# A nanobody against ribonuclease VapC, substitution by substitution

The surface of ribonuclease VapC that this nanobody (VHH) covers is mostly helical, with a few loop residues, and mixes hydrophobic side chains with acidic and basic ones. All structures and outcomes here are predictions, with no affinity measurements behind them.

Target sequence: MTYVLDTNVVSALRVPSRNPAVAAWADSVEPSEQFISAITLAEIERGVIAKERTDPTQGEHLRRWFDTKVLPVFARRTLPFDLPAARILASYRVPEHSPYDDALTAAVAQAADKTVVTRNTRHFEPLGVRCLDPWSHH

Starting nanobody: QLQLVESGGGLVQAGGSMRLSCAASRNLEGFDFGWHRQAPGKQRELVAKITWTGTDYADSVKGRFTISRDNTKNTVYLQMNSLKVEDTAVYYCAARNRLLSKRYWGQGTQVTVSS

Co-folded model of the target and the binder:
């Protein structure tokens, strides 16, 4: 079983002690089975860049985290938004049933036959993609 | 969930060489690795580490020890040359899940350097 981690999951793992259920879930899965979409990677870095502009001290901490943990961990496990994903996305009823940016993640995951890991399963279930909530992990 | 098993320790004369191996129960991808040692009556100390940015060594072993990894065999190595009596210790393999900052330890292997 292979997984695509949504933005909220990757963000939670920045401070694993504050998110023990998510950390326990991630520890139960081999790192080689954990993927991220290129779109999610962009979302995270945009947040880092925004923080660097408004609070340079905290921005530097987020930049270090992104550069030394997120990028190296997912360097070979970043999934593209490509033609198969685009055709899947076209079939979704969005934004009516789910936020559009969640649909982008869902389409990438579905094209790659992977399960979405997210706090917001209610945004993914209507799209018909497999998903799970790691905050409910035991 | 990651298990590490060290091997290759034993008795060696000063000036000799020895290679330690650390077999991992999982794919090495996503982990940084290190070798630590603990001499009798002393605290465990880092000897060598291998991360995505490269390798680093304690000053006491630079030029004599080399850490390496073979991803196809899920194994990390410590090549120890020009061994000294003060290198006598239990050597431990350590892994760190970079994303979670969680560490995993092996059981250790004894290295004894006799003069």
């Amino acid at each position: 079983m292979t997984y695509v981690l949504d933005t909220n999951v990757v963000s939670a793992l920045r401070v694993p002690s504050r998110n023990p259920a998510v950390a326990a879930w991630a520890d139960s899965v081999e790192p080689s089975e954990q993927f991220i979409s290129a779109i999610t990677l962009a979302e995270i870095e945009r947040g880092v860049i925004a923080k660097e502009r408004t609070d340079p001290t905290q921005g530097e901490h987020l930049r270090r985290w992104f550069d030394t943990k997120v990028l190296p961990v997912f360097a070979r496990r970043t999934l593209p938004f490509d033609l198969p994903a685009a055709r899947i996305l076209a079939s979704y009823r969005v934004p009516e049933h789910s936020p559009y940016d969640d649909a982008l993640t869902a389409a990438v995951a579905q094209a790659a036959d992977k399960t979405v890991v997210t706090r917001n399963t209610r945004h993914f279930e209507p799209l018909g993609v497999r998903c799970l909530d790691p905050w409910s992990h035991h | 969930q990651l298990q590490l098993v060290e091997s290759g320790g034993g008795l060696v004369q000063a000036g000799g060489s020895m290679r330690l191996s650390c077999a991992a129960s999982r794919n090495l991808e996503g982990f940084d690795f290190g070798w630590h040692r603990q001499a009798p009556g002393k605290q465990r100390e880092l000897v060598a580490k291998i991360t995505w940015t490269g390798t680093d060594y304690a000053d006491s072993v630079k030029g004599r020890f080399t850490i390496s990894r073979d991803n196809t065999k899920n194994t990390v190595y410590l090549q120890m040359n020009s061994l000294k009596v003060e290198d006598t210790a239990v050597y431990y393999c350590a892994a760190r899940n970079r994303l979670l900052s969680k560490r995993y330890w092996g059981q250790g292997t004894q290295v004894t350097v006799s003069s």

Residues are numbered sequentially along each chain, without an antibody numbering scheme. Every substitution is in the nanobody, whose binding loops are CDR1, CDR2 and CDR3. Each variant is made from, and compared with, the baseline: the best design so far.

## Phe31Tyr

Phe31 in CDR1 rests against the target's Pro31. What happens when its ring gains a hydroxyl?

Result: Predicted binding is far stronger, and this variant becomes the baseline. Tyr31 lies against the same proline. The hydroxyl may suit a partly exposed position, but the contacts do not explain so large a gain.

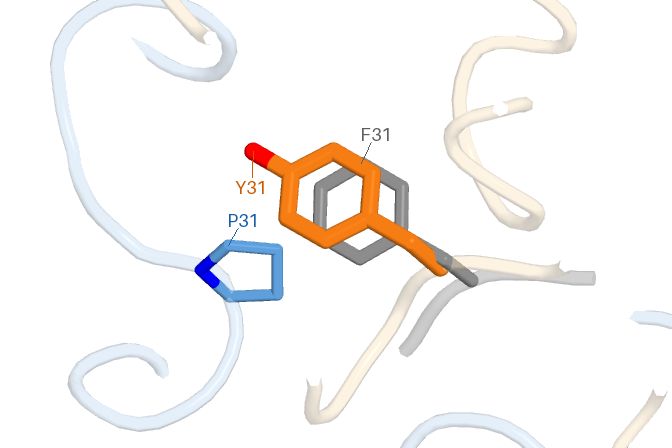
Phe31Tyr beside the target's Pro31, with the old side chain in gray, the new one in orange and the target in blue. Dashes in these pictures mark polar contacts in a single prediction; a bond that most other predictions lack is treated as absent in the text.

## Asn27Arg + Arg98Val + Tyr104Arg

Asn27 in CDR1 grazes the target's Glu30 and Ser32. In CDR3, Arg98 leans on target Val73 and Tyr104 hydrogen-bonds to target Asp27. How does this redistribution of positive charge fare?

Result: The variant ranks higher, and all three substitutions carry forward. Arg27 remains peripheral, Val98 meets target Lys69 and Val73, and Arg104 forms a salt bridge with Asp27, while the binder's Leu99 loses contact with Val73. Removing a positive charge near Lys69 may help, though no substitution is tested alone here.

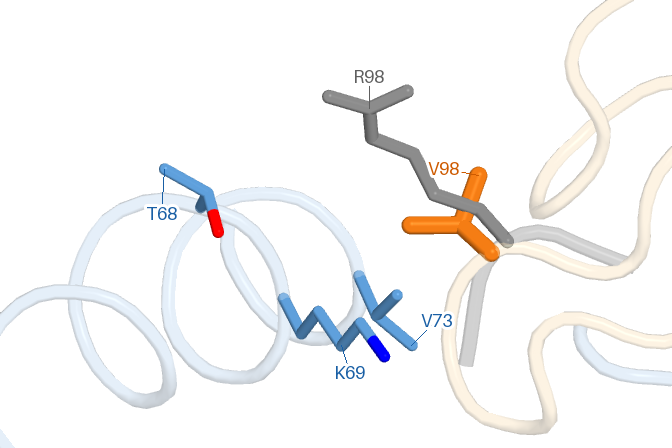
Arg98Val with the target's Thr68, Lys69 and Val73.

## Arg27Tyr + Asn97Ser + Arg104Asn

Arg27 brushes the target's Glu30 and Ser32, Asn97 in CDR3 lightly contacts its Asp27 and Pro31, and Arg104 pairs with Asp27. What follows when all three positions carry uncharged side chains?

Result: This is a far poorer predicted binder, so the baseline stays. The variant cannot be placed reliably on the target. Losing two positive charges near acidic residues could contribute, as could an asparagine too short to reach Asp27.

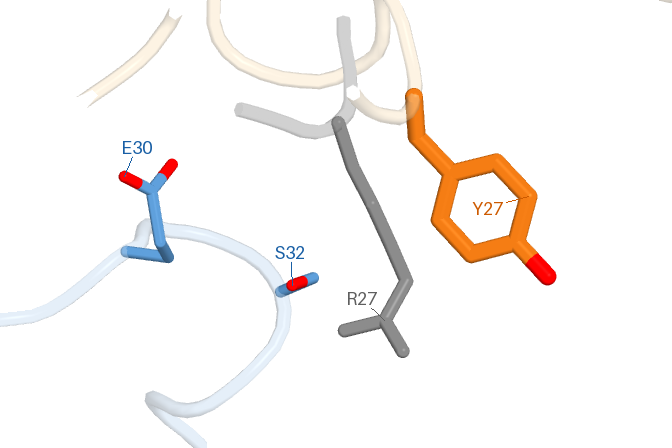
Arg27Tyr with the target's Glu30 and Ser32.

## Glu29Ile

Glu29 in CDR1 lies against the target's Arg77 and forms a salt bridge with it. How does a branched hydrophobic residue compare?

Result: Predicted binding is weaker, and Glu29 is kept. Ile29 only skims target Pro31, Ser32 and Arg77. It probably gives up the charge pair without gaining enough packing in return.

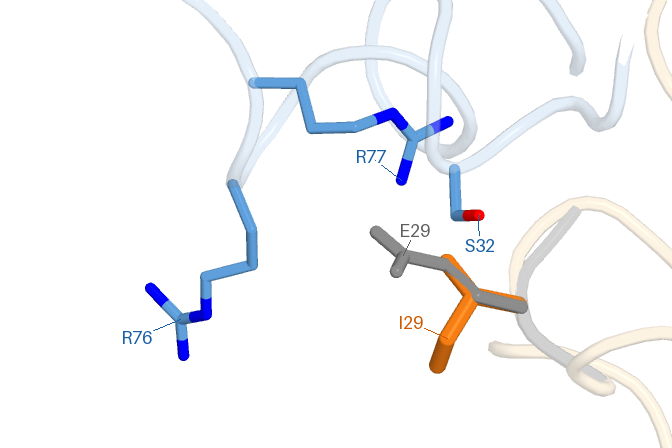
Glu29Ile near the target's Ser32, Arg76 and Arg77.

## Arg26Ala + Glu29Lys + Arg104Gly

Arg26 in CDR1 hydrogen-bonds to the backbone of target Asp27 and rests on target Glu30. Glu29 and Arg104 form salt bridges with the target's Arg77 and Asp27, respectively. What comes of trimming both arginines and reversing the glutamate's charge?

Result: The variant ranks far lower and is set aside. No dependable binding geometry emerges. Both salt bridges become impossible, and Lys29 may repel Arg77, but the share of each substitution is unknown.

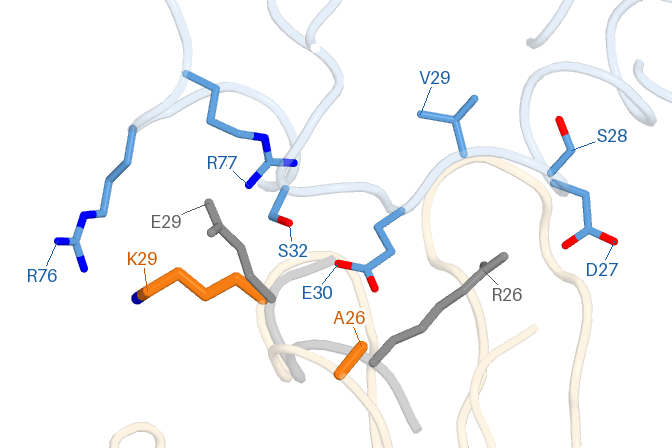
Arg26Ala + Glu29Lys among target residues including Asp27, Glu30 and Arg77.

## Leu100Phe

Leu100 in CDR3 sits against the target's Leu13, Ala26 and Asp27. What does a larger, aromatic side chain do here?

Result: It is predicted to impair binding severely, so leucine remains. The complex is too uncertain for new contacts to be assigned. A rigid ring may not fit the space that leucine occupies among these helical residues.

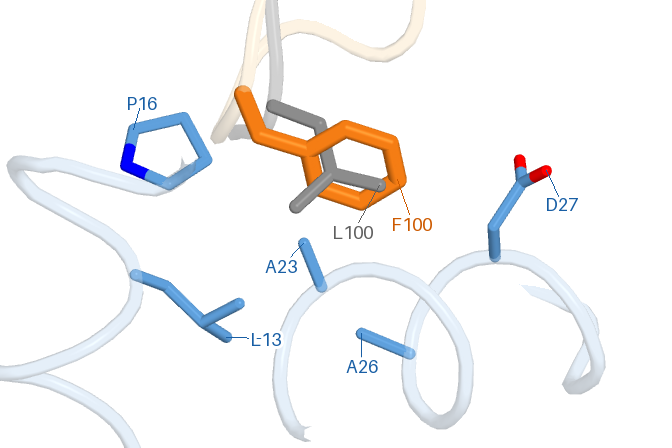
Leu100Phe with the target's Leu13, Pro16, Ala23, Ala26 and Asp27.

## Arg104Tyr

Arg104 makes a salt bridge with the target's Asp27. How does the design respond when this position returns to tyrosine?

Result: The modelled interface improves, making this the new baseline. Tyr104 hydrogen-bonds to Asp27. Because the binder's Lys102 also pairs with that aspartate, a neutral donor may serve better than another positive charge. This suggests that the earlier gain from Asn27Arg + Arg98Val + Tyr104Arg came despite the change at 104.

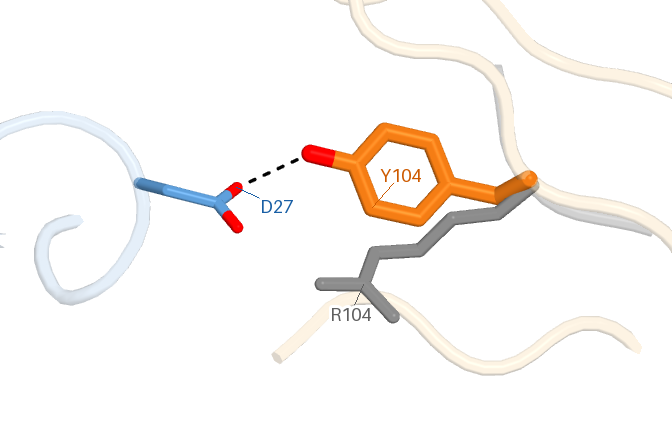
Arg104Tyr beside the target's Asp27.

## Arg27Asn + Glu29Ile + Val98Arg

Arg27 makes a backbone hydrogen bond to target Glu30. Glu29 contacts target Ser32 and pairs with Arg77, while Val98 rests on target Lys69 and Val73. What happens when 27 and 98 regain their starting residues and 29 becomes isoleucine?

Result: The variant is a poorer predicted binder and is not kept. Asn27 hydrogen-bonds to Glu30 and Ser32, Ile29 retains only Ser32, and Arg98 hardly reaches Lys69 and Val73, although the binder's Leu99 regains Val73. The missing salt bridge is a plausible cause, since Glu29Ile alone also ranks lower.

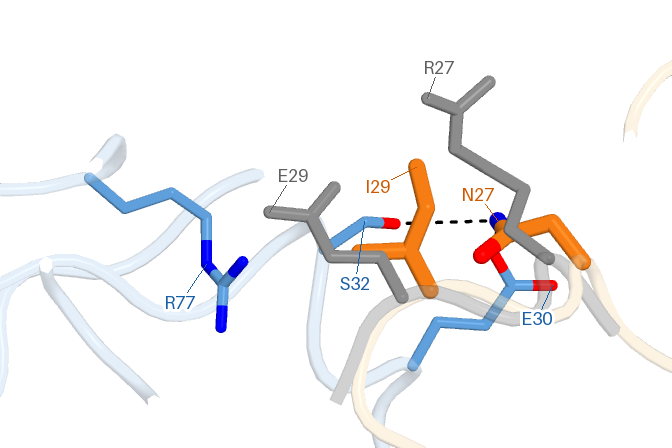
Arg27Asn + Glu29Ile with the target's Glu30, Ser32 and Arg77.

## Arg26Tyr

Arg26 lies along the target's Glu30 and hydrogen-bonds to the backbone of its Asp27. What is the effect of a tyrosine here?

Result: Predicted binding is about the same, and the baseline keeps Arg26. Tyr26 still meets Glu30 but lacks the hydrogen bond. Neighbours may compensate: the binder's Arg27 gains a salt bridge with Glu30, and its Lys102 settles against Asp27.

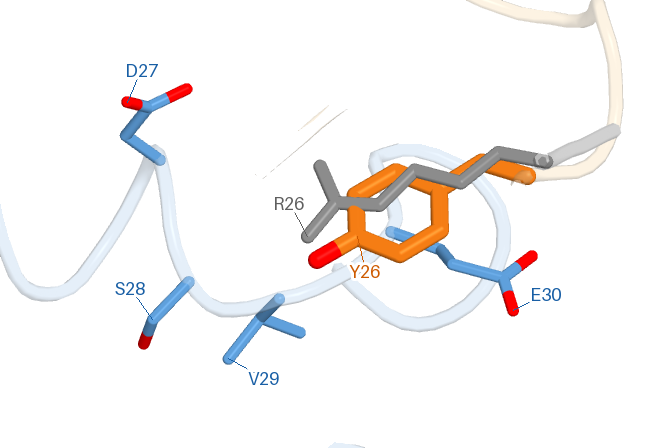
Arg26Tyr alongside the target's Asp27, Ser28, Val29 and Glu30.

## Leu99Trp

Leu99 in CDR3 contacts the target's Phe74. How does a much bigger hydrophobic side chain fare?

Result: The modelled interface deteriorates sharply, and Leu99 stays. Trp99 reaches target Val10, Leu13, Lys69, Val70, Val73 and Phe74, but the binder's Val98 loses Lys69 and its Leu100 loses Leu13. The indole seems to gain its contacts by displacing the neighbouring residues of the loop.

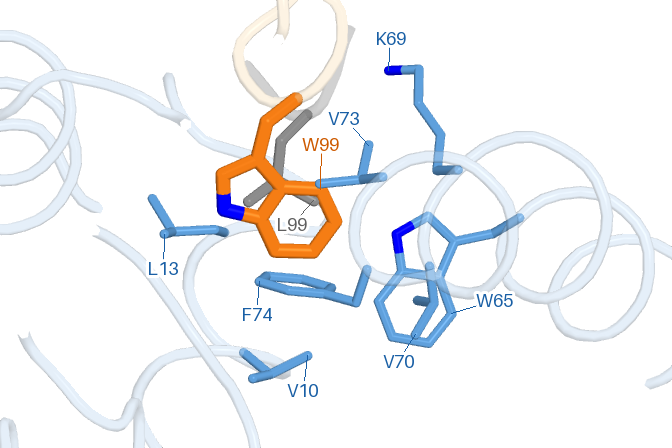
Leu99Trp among the target's Val10, Leu13, Trp65, Lys69, Val70, Val73 and Phe74.

## Gly30Leu + Tyr31Asp + Ser101Ile

In CDR1, Gly30 just reaches the target's Pro31 and Tyr31 rests on it. Ser101 in CDR3 hydrogen-bonds to target Lys69. What do two hydrophobic residues and an acid do in their place?

Result: Predicted binding is far weaker, leaving the baseline unchanged. There is no trustworthy model of this complex. Added bulk at 30, the missing ring at 31 and the missing hydroxyl at 101 could each be responsible.

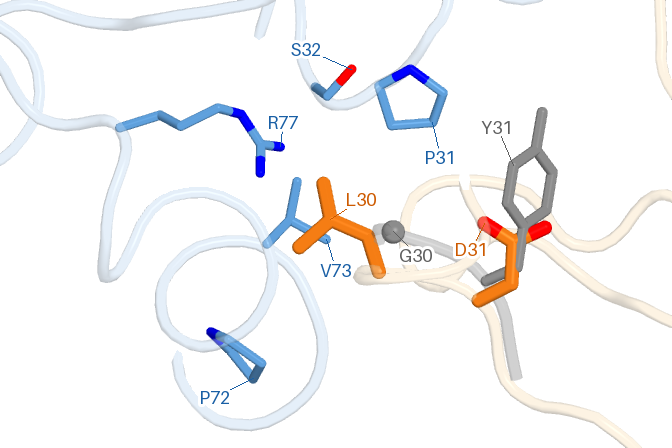
Gly30Leu + Tyr31Asp, overlaid on the baseline's pose, near the target's Pro31, Ser32, Pro72, Val73 and Arg77.

## Tyr31Val

The ring of Tyr31 lies against the target's Pro31. How does compact, hydrophobic valine compare?

Result: It ranks far lower, so tyrosine is retained. The nanobody's position on the target becomes uncertain. Aromatic rings often stack well on proline, and valine is probably too short to supply a similar surface.

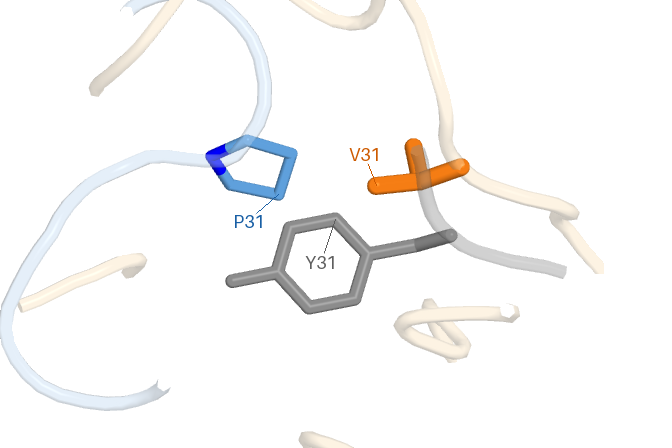
Tyr31Val beside the target's Pro31.

## Gly30Phe

Gly30 makes only marginal contact with the target's Pro31. What happens when it acquires an aromatic side chain?

Result: The variant is a much poorer predicted binder and is dropped. With no reliable placement, contacts offer no explanation. The loop may need glycine's small size or backbone freedom, which would also fit the variant containing Gly30Leu.

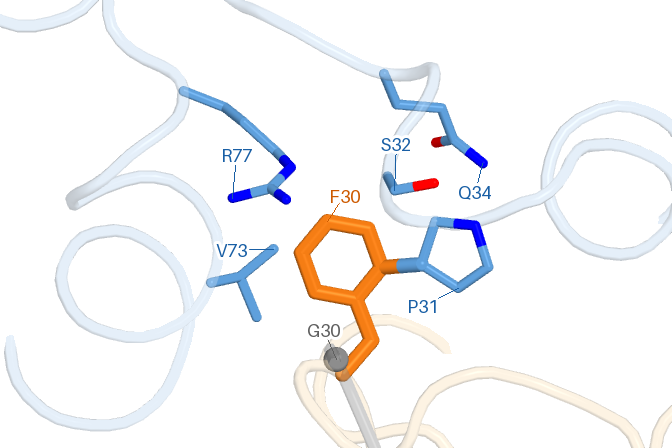
Gly30Phe with the target's Pro31, Ser32, Gln34, Val73 and Arg77.

## Tyr31Phe

Tyr31 sits on the target's Pro31. What does removing its hydroxyl do, now that the binder carries Arg27 and Val98?

Result: The substitution is predicted to impair binding, and Tyr31 remains. Phe31 keeps the proline contact, and the binder's Arg27 gains packing against target Glu30 and Ser32. The preference for tyrosine thus holds in both backgrounds, though the contacts again do not reveal why.

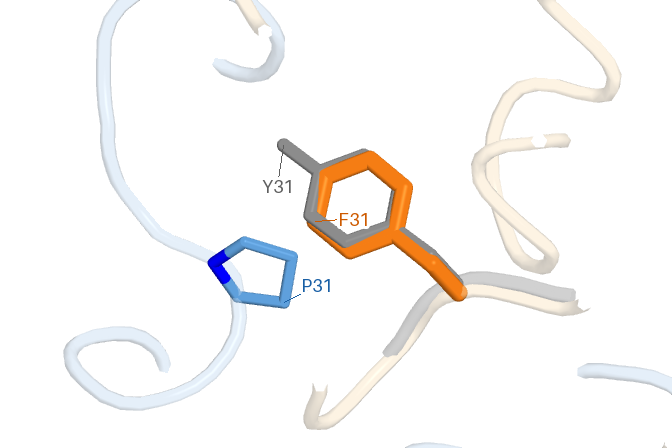
Tyr31Phe next to the target's Pro31.

## Arg27Asn + Glu29Asp + Trp52Tyr

Arg27 has a backbone hydrogen bond to target Glu30, Glu29 touches target Ser32 and pairs with Arg77, and Trp52 in CDR2 rests on target Pro72. How do three smaller side chains fare?

Result: The variant ranks about level with the baseline, which is retained. Asn27 keeps the backbone bond and meets Ser32, Asp29 preserves the salt bridge with less packing, and Tyr52 lies on Pro72. Keeping an acid at 29 and a ring at 52 appears sufficient in this combination.

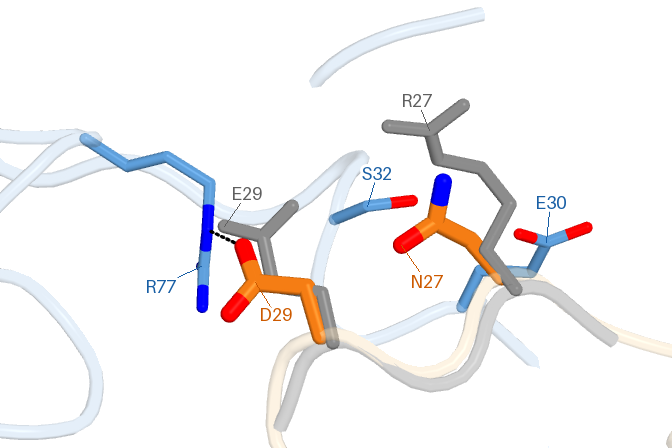
Arg27Asn + Glu29Asp with the target's Glu30, Ser32 and Arg77.

## Arg27Lys

Arg27 engages the target's Glu30 through a backbone hydrogen bond. What changes with a different basic residue?

Result: Predicted binding is essentially unchanged, and Arg27 stays. Lys27 only grazes target Glu30 and Ser32, while the binder's Arg26 gains a hydrogen bond to the backbone of target Ser28. The exact side chain at 27 seems to matter little among arginine, lysine and asparagine.

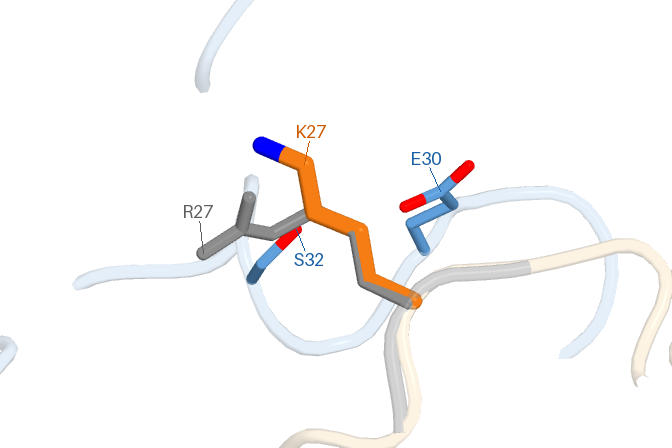
Arg27Lys near the target's Glu30 and Ser32.

## Tyr31Trp

Tyr31 presents a single ring to the target's Pro31. What is the effect of tryptophan's fused rings?

Result: The modelled interface deteriorates greatly, and the baseline stands. Trp31 still meets Pro31. The binder's Arg26 gains a salt bridge with target Glu30, and its Trp52 and Leu99 reach target Ala75 and Val73, respectively. However, Glu29 loses its packing against target Arg77, and Leu100 loses target Leu13. The larger ring may shift the nanobody away from a better fit.

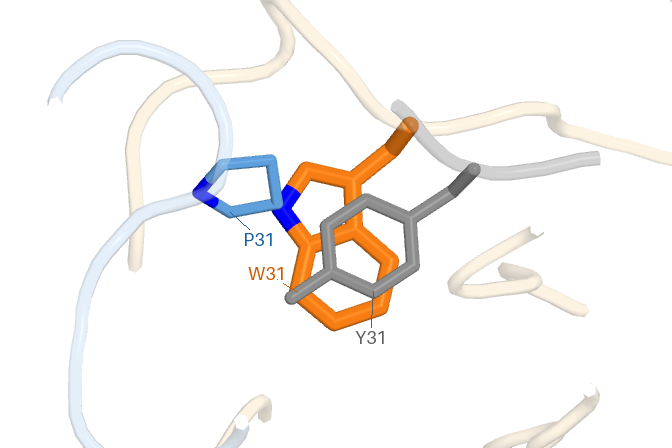
Tyr31Trp beside the target's Pro31.

## The final design and what VapC wants from a binder

The best design overall carries Asn27Arg + Phe31Tyr + Arg98Val. It is a far better predicted binder than the start, and its interface is modelled with confidence.

Final sequence: QLQLVESGGGLVQAGGSMRLSCAASRRLEGYDFGWHRQAPGKQRELVAKITWTGTDYADSVKGRFTISRDNTKNTVYLQMNSLKVEDTAVYYCAARNVLLSKRYWGQGTQVTVSS

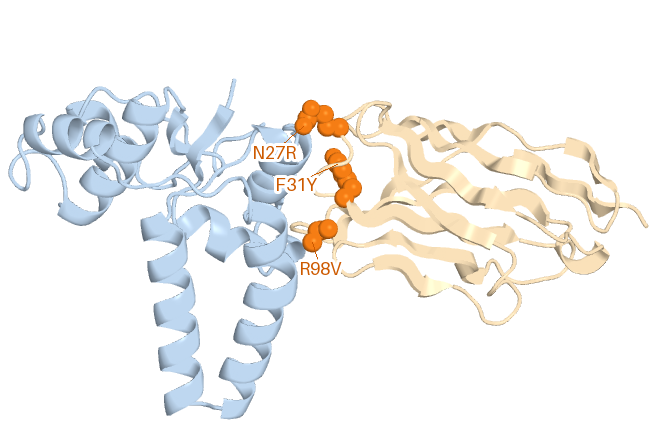
The whole final complex, with the target in pale blue, the binder in pale orange and the side chains that differ from the start as orange spheres.

In CDR1, the predictions favor tyrosine at 31 against the target's Pro31, glycine at 30, and an acid at 29 to pair with target Arg77. Positions 26 and 27 are more permissive: 26 accepts arginine or tyrosine, and 27 accepts arginine, lysine or, in combination, asparagine. In CDR2, both rings tried at 52 cover target Pro72.

In CDR3, the favored design sets medium-sized aliphatic residues against the target's helices: Val98 on Lys69 and Val73, Leu99 on Phe74, and Leu100 on Leu13 and Ala26. Val98's own contribution is never isolated. Polar contacts complete the site, with Ser101 bonding to target Lys69, and Lys102 and Tyr104 sharing target Asp27. Tyrosine ranks above arginine at 104.

The predictions argue against removing the acid at 29, replacing Tyr31, or adding bulk at 30, 99 or 100, even when a larger side chain touches more of the target.